Our target is HI_0719, a RutC family protein from Haemophilus influenzae. The site we are looking at is mostly loops, together with a strand near the amino terminus and a lysine on a helix.

Here is the target: MMTQIIHTEKAPAAIGPYVQAVDLGNLVLTSGQIPVNPATGEVPADIVAQARQSLENVKAIIEKAGLTAADIVKTTVFVKDLNDFAAVNAEYERFFKENNHPNFPARSCVEVARLPKDVGLEIEAIAVRK

And here is the starting antibody Fv: VH: QVQLVQSGAEVKKPGSSVKVSCKASGGTFSNLAIHWVRQAPGQGLEWMGEIDTFLGATDYNQRFKGRVTITADESTSTAYMELSSLRSEDTAVYYCARYVIIDGEIGSVIWGQGTLVTVSS VL: DIVMTQTPLSLSVTPGQPASISCRSSQSAEELGVTVDIHWYLQKPGQSPQLLIYEESKRASGVPDRFSGSGSGTDFTLKISRVEAEDVGVYYCMQSSPGLHTFGQGTKLEIK

This is the structural model for those sequences.
């Protein structure tokens, strides 16, 4: 199955040496999404709003590949401060419930030393096409 | 409402360079893509390149490789396009542009007013 | 490297009549291995371009429903069901993919 590069203006542009996602046919792998609003260029100050924005950016990329957020099977959540985990977790749960996810994705959540633009989190995802 | 305001018209000699500015107002500048497009008199539109205002990463149309440099200054909300080694065929109106997204869909594209660059001896 | 070829390059239309503009890309998304979007712009005399259609068939905000876009693969079409005097200008298709955006040559629409 041939690889296809996914590009959408509904998520922050991938300019330079990376792509928003790679579609392998049965799997779609996204780049890590920092919480930039693609319409305004702003990063929300609040960590819960950042979690929502990163998840919405992932969703836009997955949808460009012809899938939905319910097709996400794995996420990796990079957080600046694990003390935010409970707040991030609550918004993460709400997002997948709103998108009719049958179960939640497998997940890793890790604390990192620093993220681009000193944002509070970054999220990447893997989705499956059936 | 975001607007893109460009620097004024310029007259240049062959072999020189020109630097056109594009200032965003009425909204945030950072973390957005800015495109540059030119139009020679009586001719069509030609995409020159784009910049990610976040880290300054760029992509250029290969037809301009080596002559076009696109930069951004986050502190002044301004993008720049510099074209070097000017020739008479570089006489054109130069535009900057960005997308506007509404409710998750592309609602429009905001264009600057255009900057006429005339190259003559 | 992608070439976008528009036909016709010029057309003259009686008000109230339909118009159709074709745009052909030299390569498909499958051949390029990337997603490709086709957009349509109108440049009215003395103005900056304005977006009409994005992603082949979606109308931009404020664009009348007499404008429609269609197509897939390498062949794309802009249709105006009923031309009005305000539709005068040059129409461009544009292919958009990661790191490369390419305009067609333009189609000048005039009122007969």
């Amino acid at each position: 199955m041939m690889t296809q590069i996914i590009h959408t203006e509904k998520a922050p542009a991938a300019i330079g040496p990376y792509v928003q996602a790679v579609d392998l046919g049965n799997l779609v792998l996204t780049s890590g999404q920092i919480p930039v609003n693609p319409a305004t260029g702003e990063v929300p100050a609040d960590i819960v709003a950042q979690a929502r924005q990163s998840l919405e950016n992932v969703k836009a990329i997955i949808e460009k590949a012809g899938l939905t957020a319910a097709d996400i099977v794995k996420t990796t959540v990079f957080v600046k401060d694990l003390n935010d985990f409970a707040a991030v977790n609550a918004e993460y749960e709400r997002f997948f419930k709103e998108n009719n996810h049958p179960n939640f994705p497998a997940r890793s959540c890790v604390e990192v030393a620093r993220l681009p633009k000193d944002v509070g989190l970054e999220i990447e995802a893997i989705a499956v096409r059936k | 409402q975001v607007q893109l305001v460009q620097s004024g018209a310029e007259v240049k000699k062959p072999g020189s360079s020109v630097k056109v500015s594009c200032k965003a107002s009425g909204g945030t500048f950072s973390n957005l893509a800015i495109h540059w497009v030119r139009q020679a008199p009586g001719q069509g539109l030609e995409w020159m390149g784009e910049i990610d205002t976040f880290l300054g990463a760029t992509d250029y149309n290969q037809r301009f490789k080596g002559r076009v440099t696109i930069t951004a200054d986050e502190s002044t909300s301004t993008a720049y396009m510099e074209l070097s080694s000017l020739r008479s065929e570089d006489t054109a109106v130069y535009y900057c542009a960005r997308y506007v997204i509404i409710d998750g869909e592309i609602g429009s594209v905001i264009w600057g007013q255009g900057t006429l660059v005339t190259v003559s001896s | 490297d992608i070439v976008m070829t528009q036909t016709p390059l010029s057309l003259s239309v009686t008000p109230g009549q339909p118009a159709s503009i074709s745009c052909r890309s030299s390569q498909s998304a499958e051949e390029l291995g990337v997603t490709v979007d086709i957009h349509w712009y109108l440049q009215k005399p003395g103005q900056s371009p304005q977006l009409l259609i994005y992603e082949e068939s979606k109308r931009a905000s404020g664009v009348p429903d007499r404008f429609s876009g269609s197509g897939s693969g390498t062949d794309f079409t802009l249709k105006i069901s009923r031309v009005e005097a305000e539709d005068v200008g040059v129409y461009y298709c544009m292919q958009s993919s990661p790191g490369l955006h390419t305009f067609g040559q333009g189609t000048k629409l005039e009122i007969k």

Antibody residues carry H: or L: for heavy or light chain and are numbered sequentially along each chain; unprefixed residues are the target's. Every structure and binding effect here is a model's presumably reasonable guess, not a measurement.

We begin with H:threonine 28 to methionine and H:serine 30 to tyrosine, in CDR-H1. The parent, meaning our best design so far, cannot be reliably placed on the target, so its contacts are unknown. The predicted outcome for target engagement is no change. Placement stays uncertain, and since only improvements are carried forward, we keep the parent.

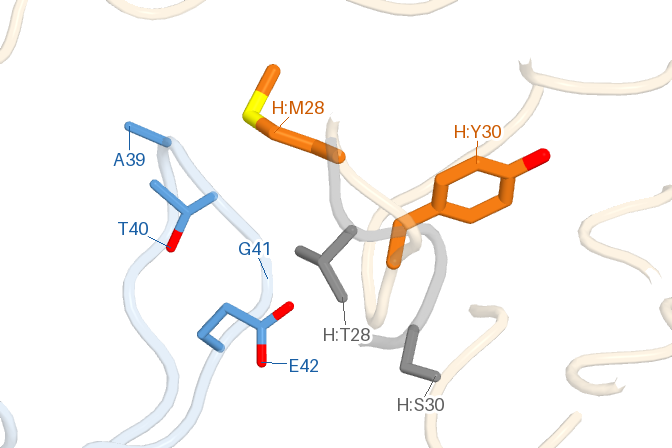
H:Thr28 to methionine and H:Ser30 to tyrosine near Ala39 through Glu42, with old side chains gray, new ones orange and target residues blue. Dashes in these pictures mark polar contacts in a single prediction; the text goes by what most predictions agree on, which may be fewer bonds.

In the same loop, take H:leucine 32 to tyrosine. This appears to impair predicted binding. Without a trustworthy pose, we cannot say why.

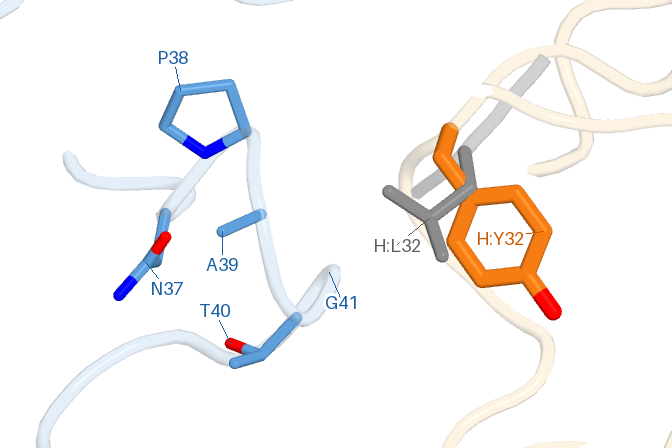
H:Leu32 to tyrosine, beside Asn37 through Gly41.

Now we pair H:alanine 57 to isoleucine, in CDR-H2, with H:arginine 98 to phenylalanine, in CDR-H3. This candidate is modelled as a weaker binder than the parent. No clear pose emerges, and neither mutation can be singled out.

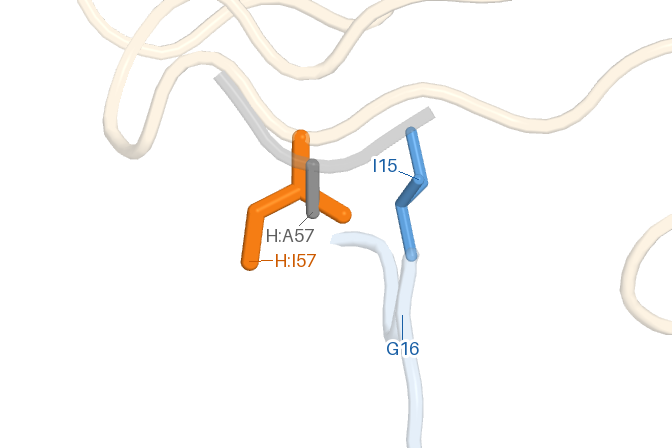
H:Ala57 to isoleucine, with Ile15 and Gly16.

Next comes H:leucine 32 to glutamine. The prediction flags it as probably looser, again with no settled pose. Both replacements add polar groups, so perhaps this position prefers a plain hydrocarbon.

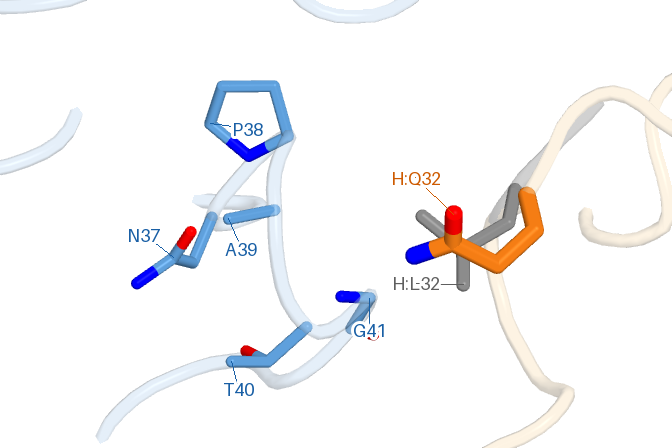
H:Leu32 to glutamine, beside Asn37 through Gly41.

Consider H:glutamate 50 to isoleucine, in CDR-H2, with H:tyrosine 99 to histidine, in CDR-H3. Engineered into the parent, they preserve predicted binding. Where the antibody sits remains unresolved.

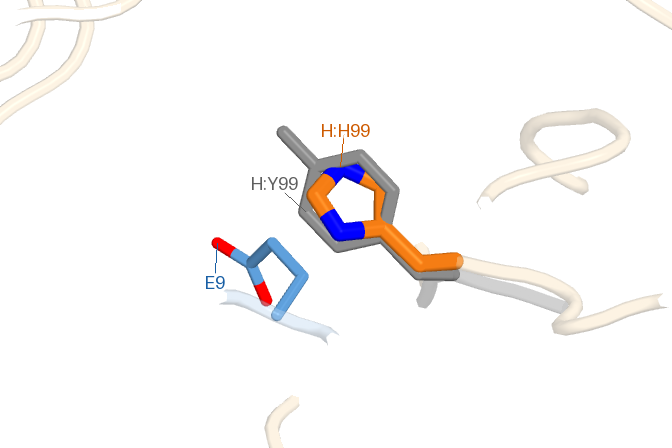
H:Tyr99 to histidine, with Glu9.

Over in CDR-L1, we try L:alanine 29 to leucine. The computed outcome is a loss, with no dependable contacts to explain it.

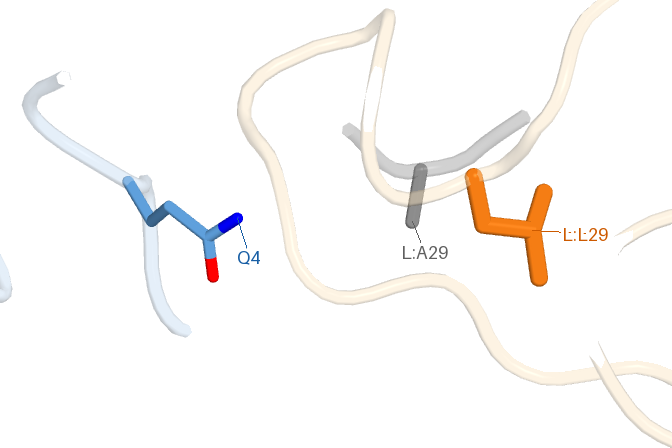
L:Ala29 to leucine, with Gln4.

H:glutamate 105 to lysine reverses a charge in CDR-H3. It appears to impair modelled binding. The charge may matter, though the pose is too uncertain to show how.

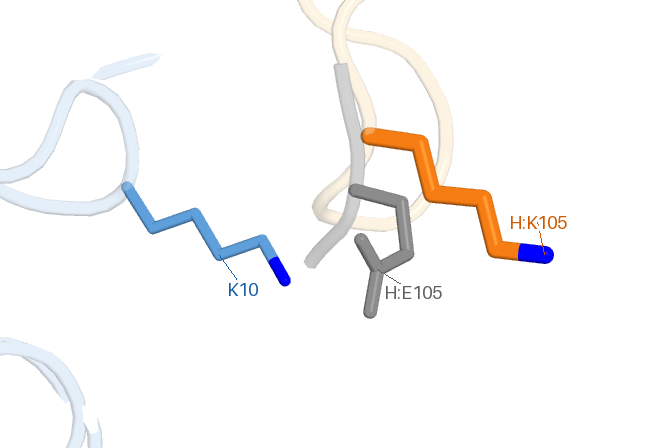
H:Glu105 to lysine, with Lys10.

Now take H:serine 30 to isoleucine with L:valine 34 to glutamine, one in each chain's first CDR. This candidate is predicted to be a stronger binder, and becomes the parent. We also get a credible pose: L:Gln34 rests against Ile5, while H:Ile30 grazes Thr40 and Gly41. Contact with both strand and loop may help settle the antibody, but we cannot divide the credit.

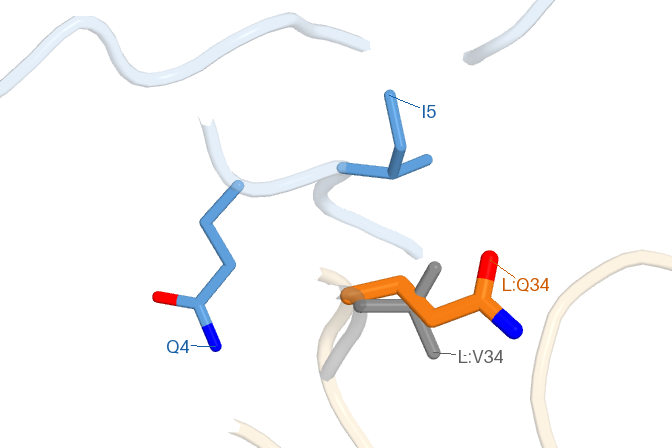
L:Val34 to glutamine, with Gln4 and Ile5.

H:glycine 104 to glutamine alters a CDR-H3 residue that just brushes Lys10. It is flagged as probably indistinguishable from the parent in predicted binding. Glutamine makes the same faint contact. Changes elsewhere may cancel out: H:Ile101 gains packing on Glu9 and Lys10, for example, while H:Glu105 loses its salt bridge.

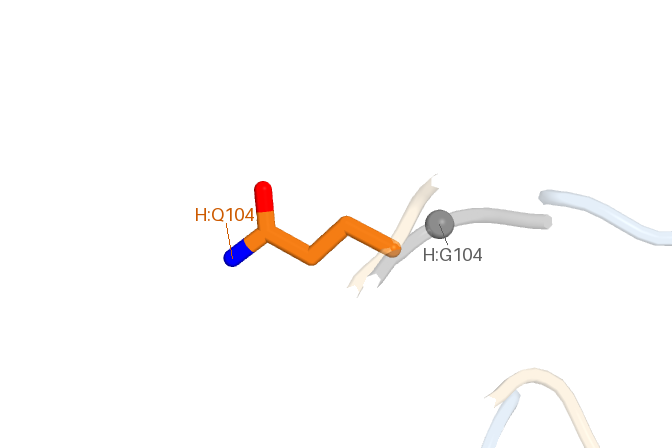
H:Gly104 to glutamine, with no target residue near enough to draw.

We next combine H:leucine 32 to glutamine with H:alanine 33 to proline. The leucine lies against Thr40 and Gly41, and the alanine lightly meets Ala13 and Ile15. Built into the parent, the pair loosens predicted binding. The pose becomes uncertain again. Lost packing or a constrained backbone could contribute, and glutamine was already unfavorable alone.

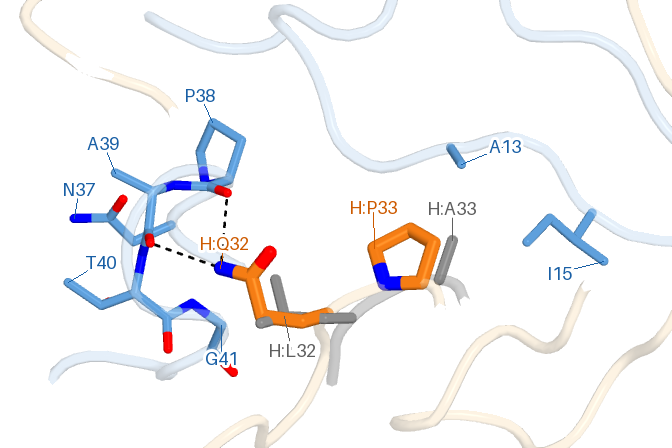
H:Leu32 to glutamine and H:Ala33 to proline, with Ala13, Ile15 and Asn37 through Gly41.

H:glutamate 105 to aspartate shortens a side chain that forms a salt bridge with Lys10. The computed outcome is no change. The bridge survives, though L:Asp37 and L:Glu55 now sit near the similarly charged Glu9. Recalling the lysine result, we can infer that charge matters more than length here.

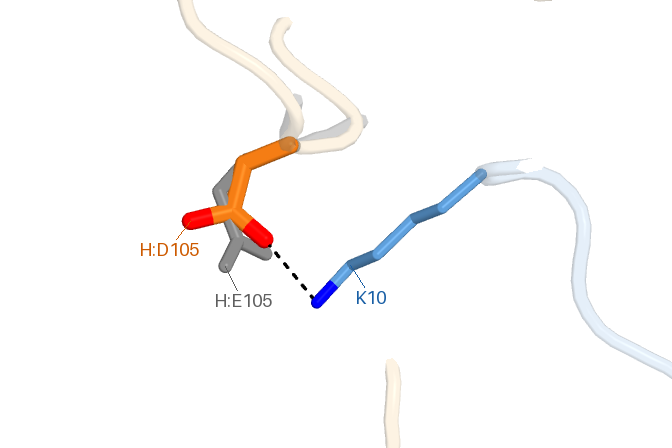
H:Glu105 to aspartate, with Lys10.

What about L:glutamate 30 to tryptophan, at a CDR-L1 position with no consistent target contact? It appears to have no effect on predicted binding. The ring reaches Met2, and H:Thr28 gains a hydrogen bond to the Thr40 backbone, but those same two light-chain acids approach Glu9. Packing against a presumably mobile chain end may be worth little.

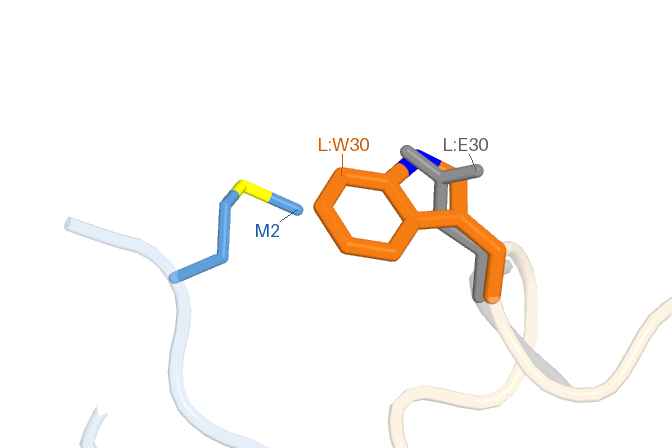
L:Glu30 to tryptophan, with Met2.

Further along that loop, L:aspartate 37 to leucine replaces the salt-bridge partner of Lys64. This candidate is modelled as a far weaker binder than the parent, and can no longer be placed reliably. Leucine is similar in shape but uncharged, which suggests that the ion pair is an anchor.

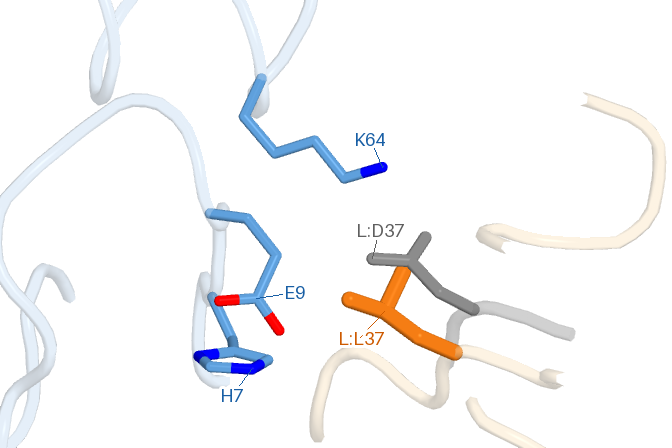
L:Asp37 to leucine, with His7, Glu9 and Lys64.

H:isoleucine 30 to arginine revisits the residue skimming Thr40 and Gly41. The prediction flags it as probably looser. Arginine brings positive charge close to Lys117, H:Phe54 loses its backbone hydrogen bond to that lysine, and H:Leu32 comes away from Thr40 and Gly41. Repulsion plausibly shifts the interface, outweighing the contacts gained elsewhere.

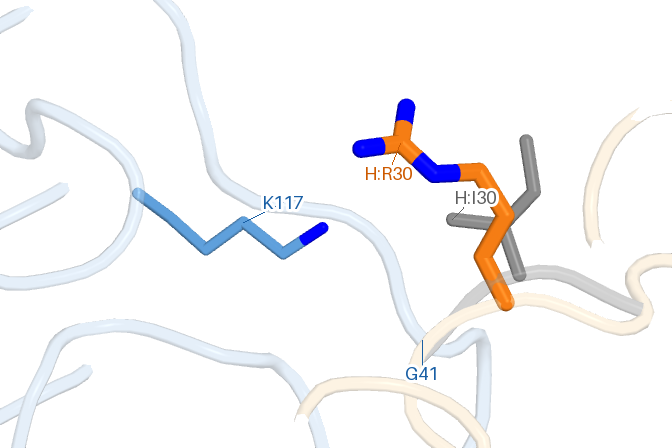
H:Ile30 to arginine, with Gly41 and Lys117.

Now we join H:aspartate 52 to tryptophan with L:threonine 35 to tyrosine. The aspartate, in CDR-H2, contacts Ile15. The threonine, in CDR-L1, touches Ile6 and Lys64 and hydrogen-bonds to the backbones of Ile5 and His7. Introduced together, the mutations loosen computed binding.

Yet tryptophan spreads across Pro12 through Ile15 and Tyr18, while tyrosine keeps the Ile5 bond and adds one to Asp23. What disappears is the threonine's hold on His7 and Lys64, and the packing of H:Asp59 on Ile15. Broader contact may not repay those losses, though either mutation could be responsible.

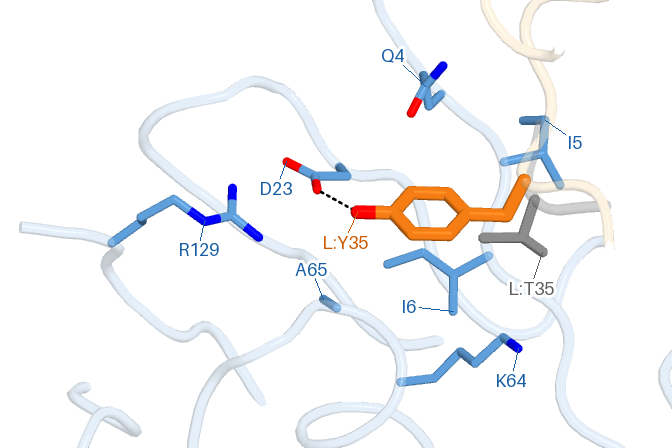
L:Thr35 to tyrosine, with target residues including Ile5, Ile6, Asp23 and Lys64.

H:phenylalanine 29 to serine changes a CDR-H1 residue with no lasting target contact. The predicted outcome is an improvement, giving us a new parent. Serine only grazes Glu42, and the framework residue H:Glu74 loses its salt bridge to Lys117, so the contacts do not explain the gain. Perhaps removing the ring lets the loop settle differently.

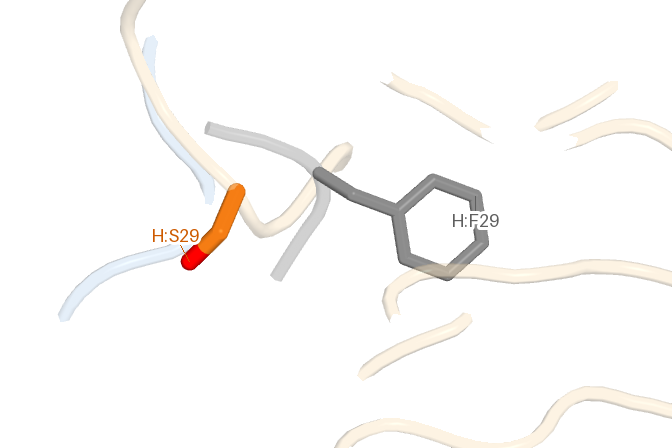
H:Phe29 to serine, with the old binder laid onto the new pose and no target residue near enough to draw.

Then there is H:alanine 57 to glycine, where the alanine packs against Ile15. It appears to improve modelled binding, and we carry it forward. Glycine scarcely reaches Ile15, so the benefit may come from backbone freedom or reduced crowding. That would fit the earlier loss with isoleucine here, although that candidate carried a second mutation.

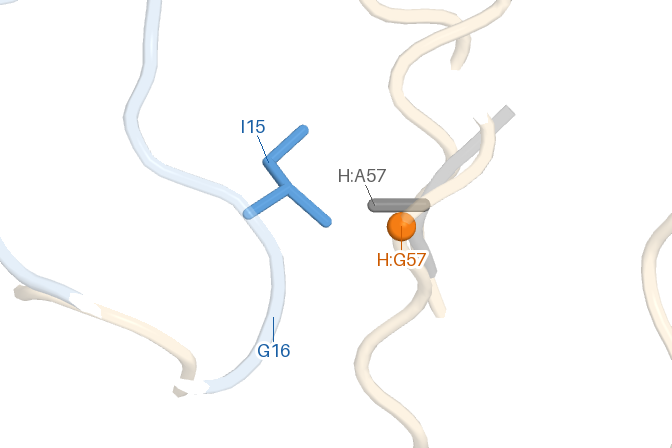
H:Ala57 to glycine, with Ile15 and Gly16.

In CDR-L3, L:histidine 101 to arginine replaces a residue with no regular partner on the target. This candidate is predicted to be a slightly weaker binder than the parent. Arginine does form a salt bridge with Glu9, but CDR-H1 rearranges its contacts: it gains backbone hydrogen bonds, while H:Asn31 leaves Gly41 and H:Leu32 leaves Pro38. That exchange may cost a little more than the bridge returns.

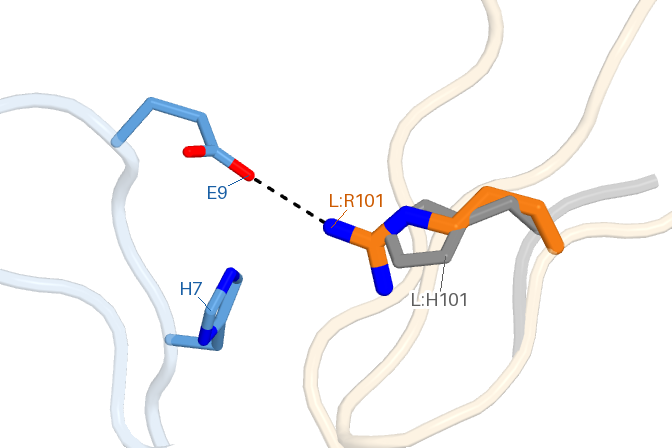
L:His101 to arginine, with His7 and Glu9.

So our best design carries H:Ser29, H:Ile30, H:Gly57 and L:Gln34. It is predicted to bind far better than the start, with moderate confidence in its interface.

Its sequence is: VH: QVQLVQSGAEVKKPGSSVKVSCKASGGTSINLAIHWVRQAPGQGLEWMGEIDTFLGGTDYNQRFKGRVTITADESTSTAYMELSSLRSEDTAVYYCARYVIIDGEIGSVIWGQGTLVTVSS VL: DIVMTQTPLSLSVTPGQPASISCRSSQSAEELGQTVDIHWYLQKPGQSPQLLIYEESKRASGVPDRFSGSGSGTDFTLKISRVEAEDVGVYYCMQSSPGLHTFGQGTKLEIK

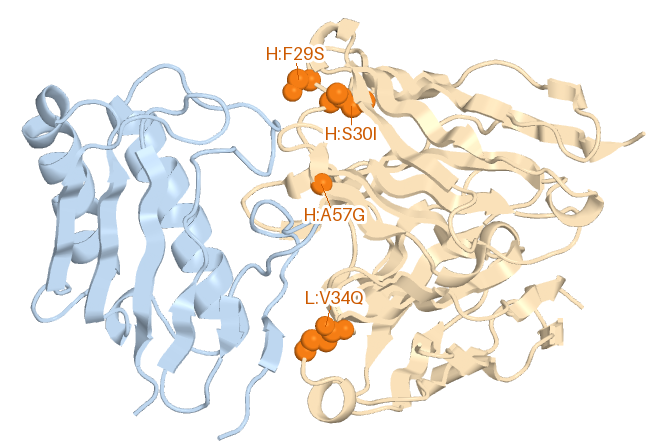
The whole final complex, with the target pale blue, the binder pale orange and side chains that differ from the start as orange spheres.

What, then, does this target want? The predictions favor acids facing its lysines: above all L:Asp37 at Lys64, and either glutamate or aspartate at H:105 for Lys10. The final model also pairs L:Glu55 with Lys10 and restores the bridge from H:Glu74 to Lys117.

Along the strand, they favor backbone hydrogen bonds from L:Gly33 and a compact L:Thr35 to Ile5, with L:Gln34 packed alongside. Across the loops, they favor hydrophobic side chains: H:Leu32 on Pro38, Thr40 and Gly41, and, though never varied, H:Ile101 on Pro38 and Ala39 and H:Phe54 on Ile34, Val36 and Val43. Small residues do best at H:29 and H:57.

They argue against positive charge at H:30 or H:105, polar replacements for H:Leu32, removing the acid at L:37, and large rings at H:52 and L:35 together. On this surface, an extra contact alone is no reason to expect tighter binding.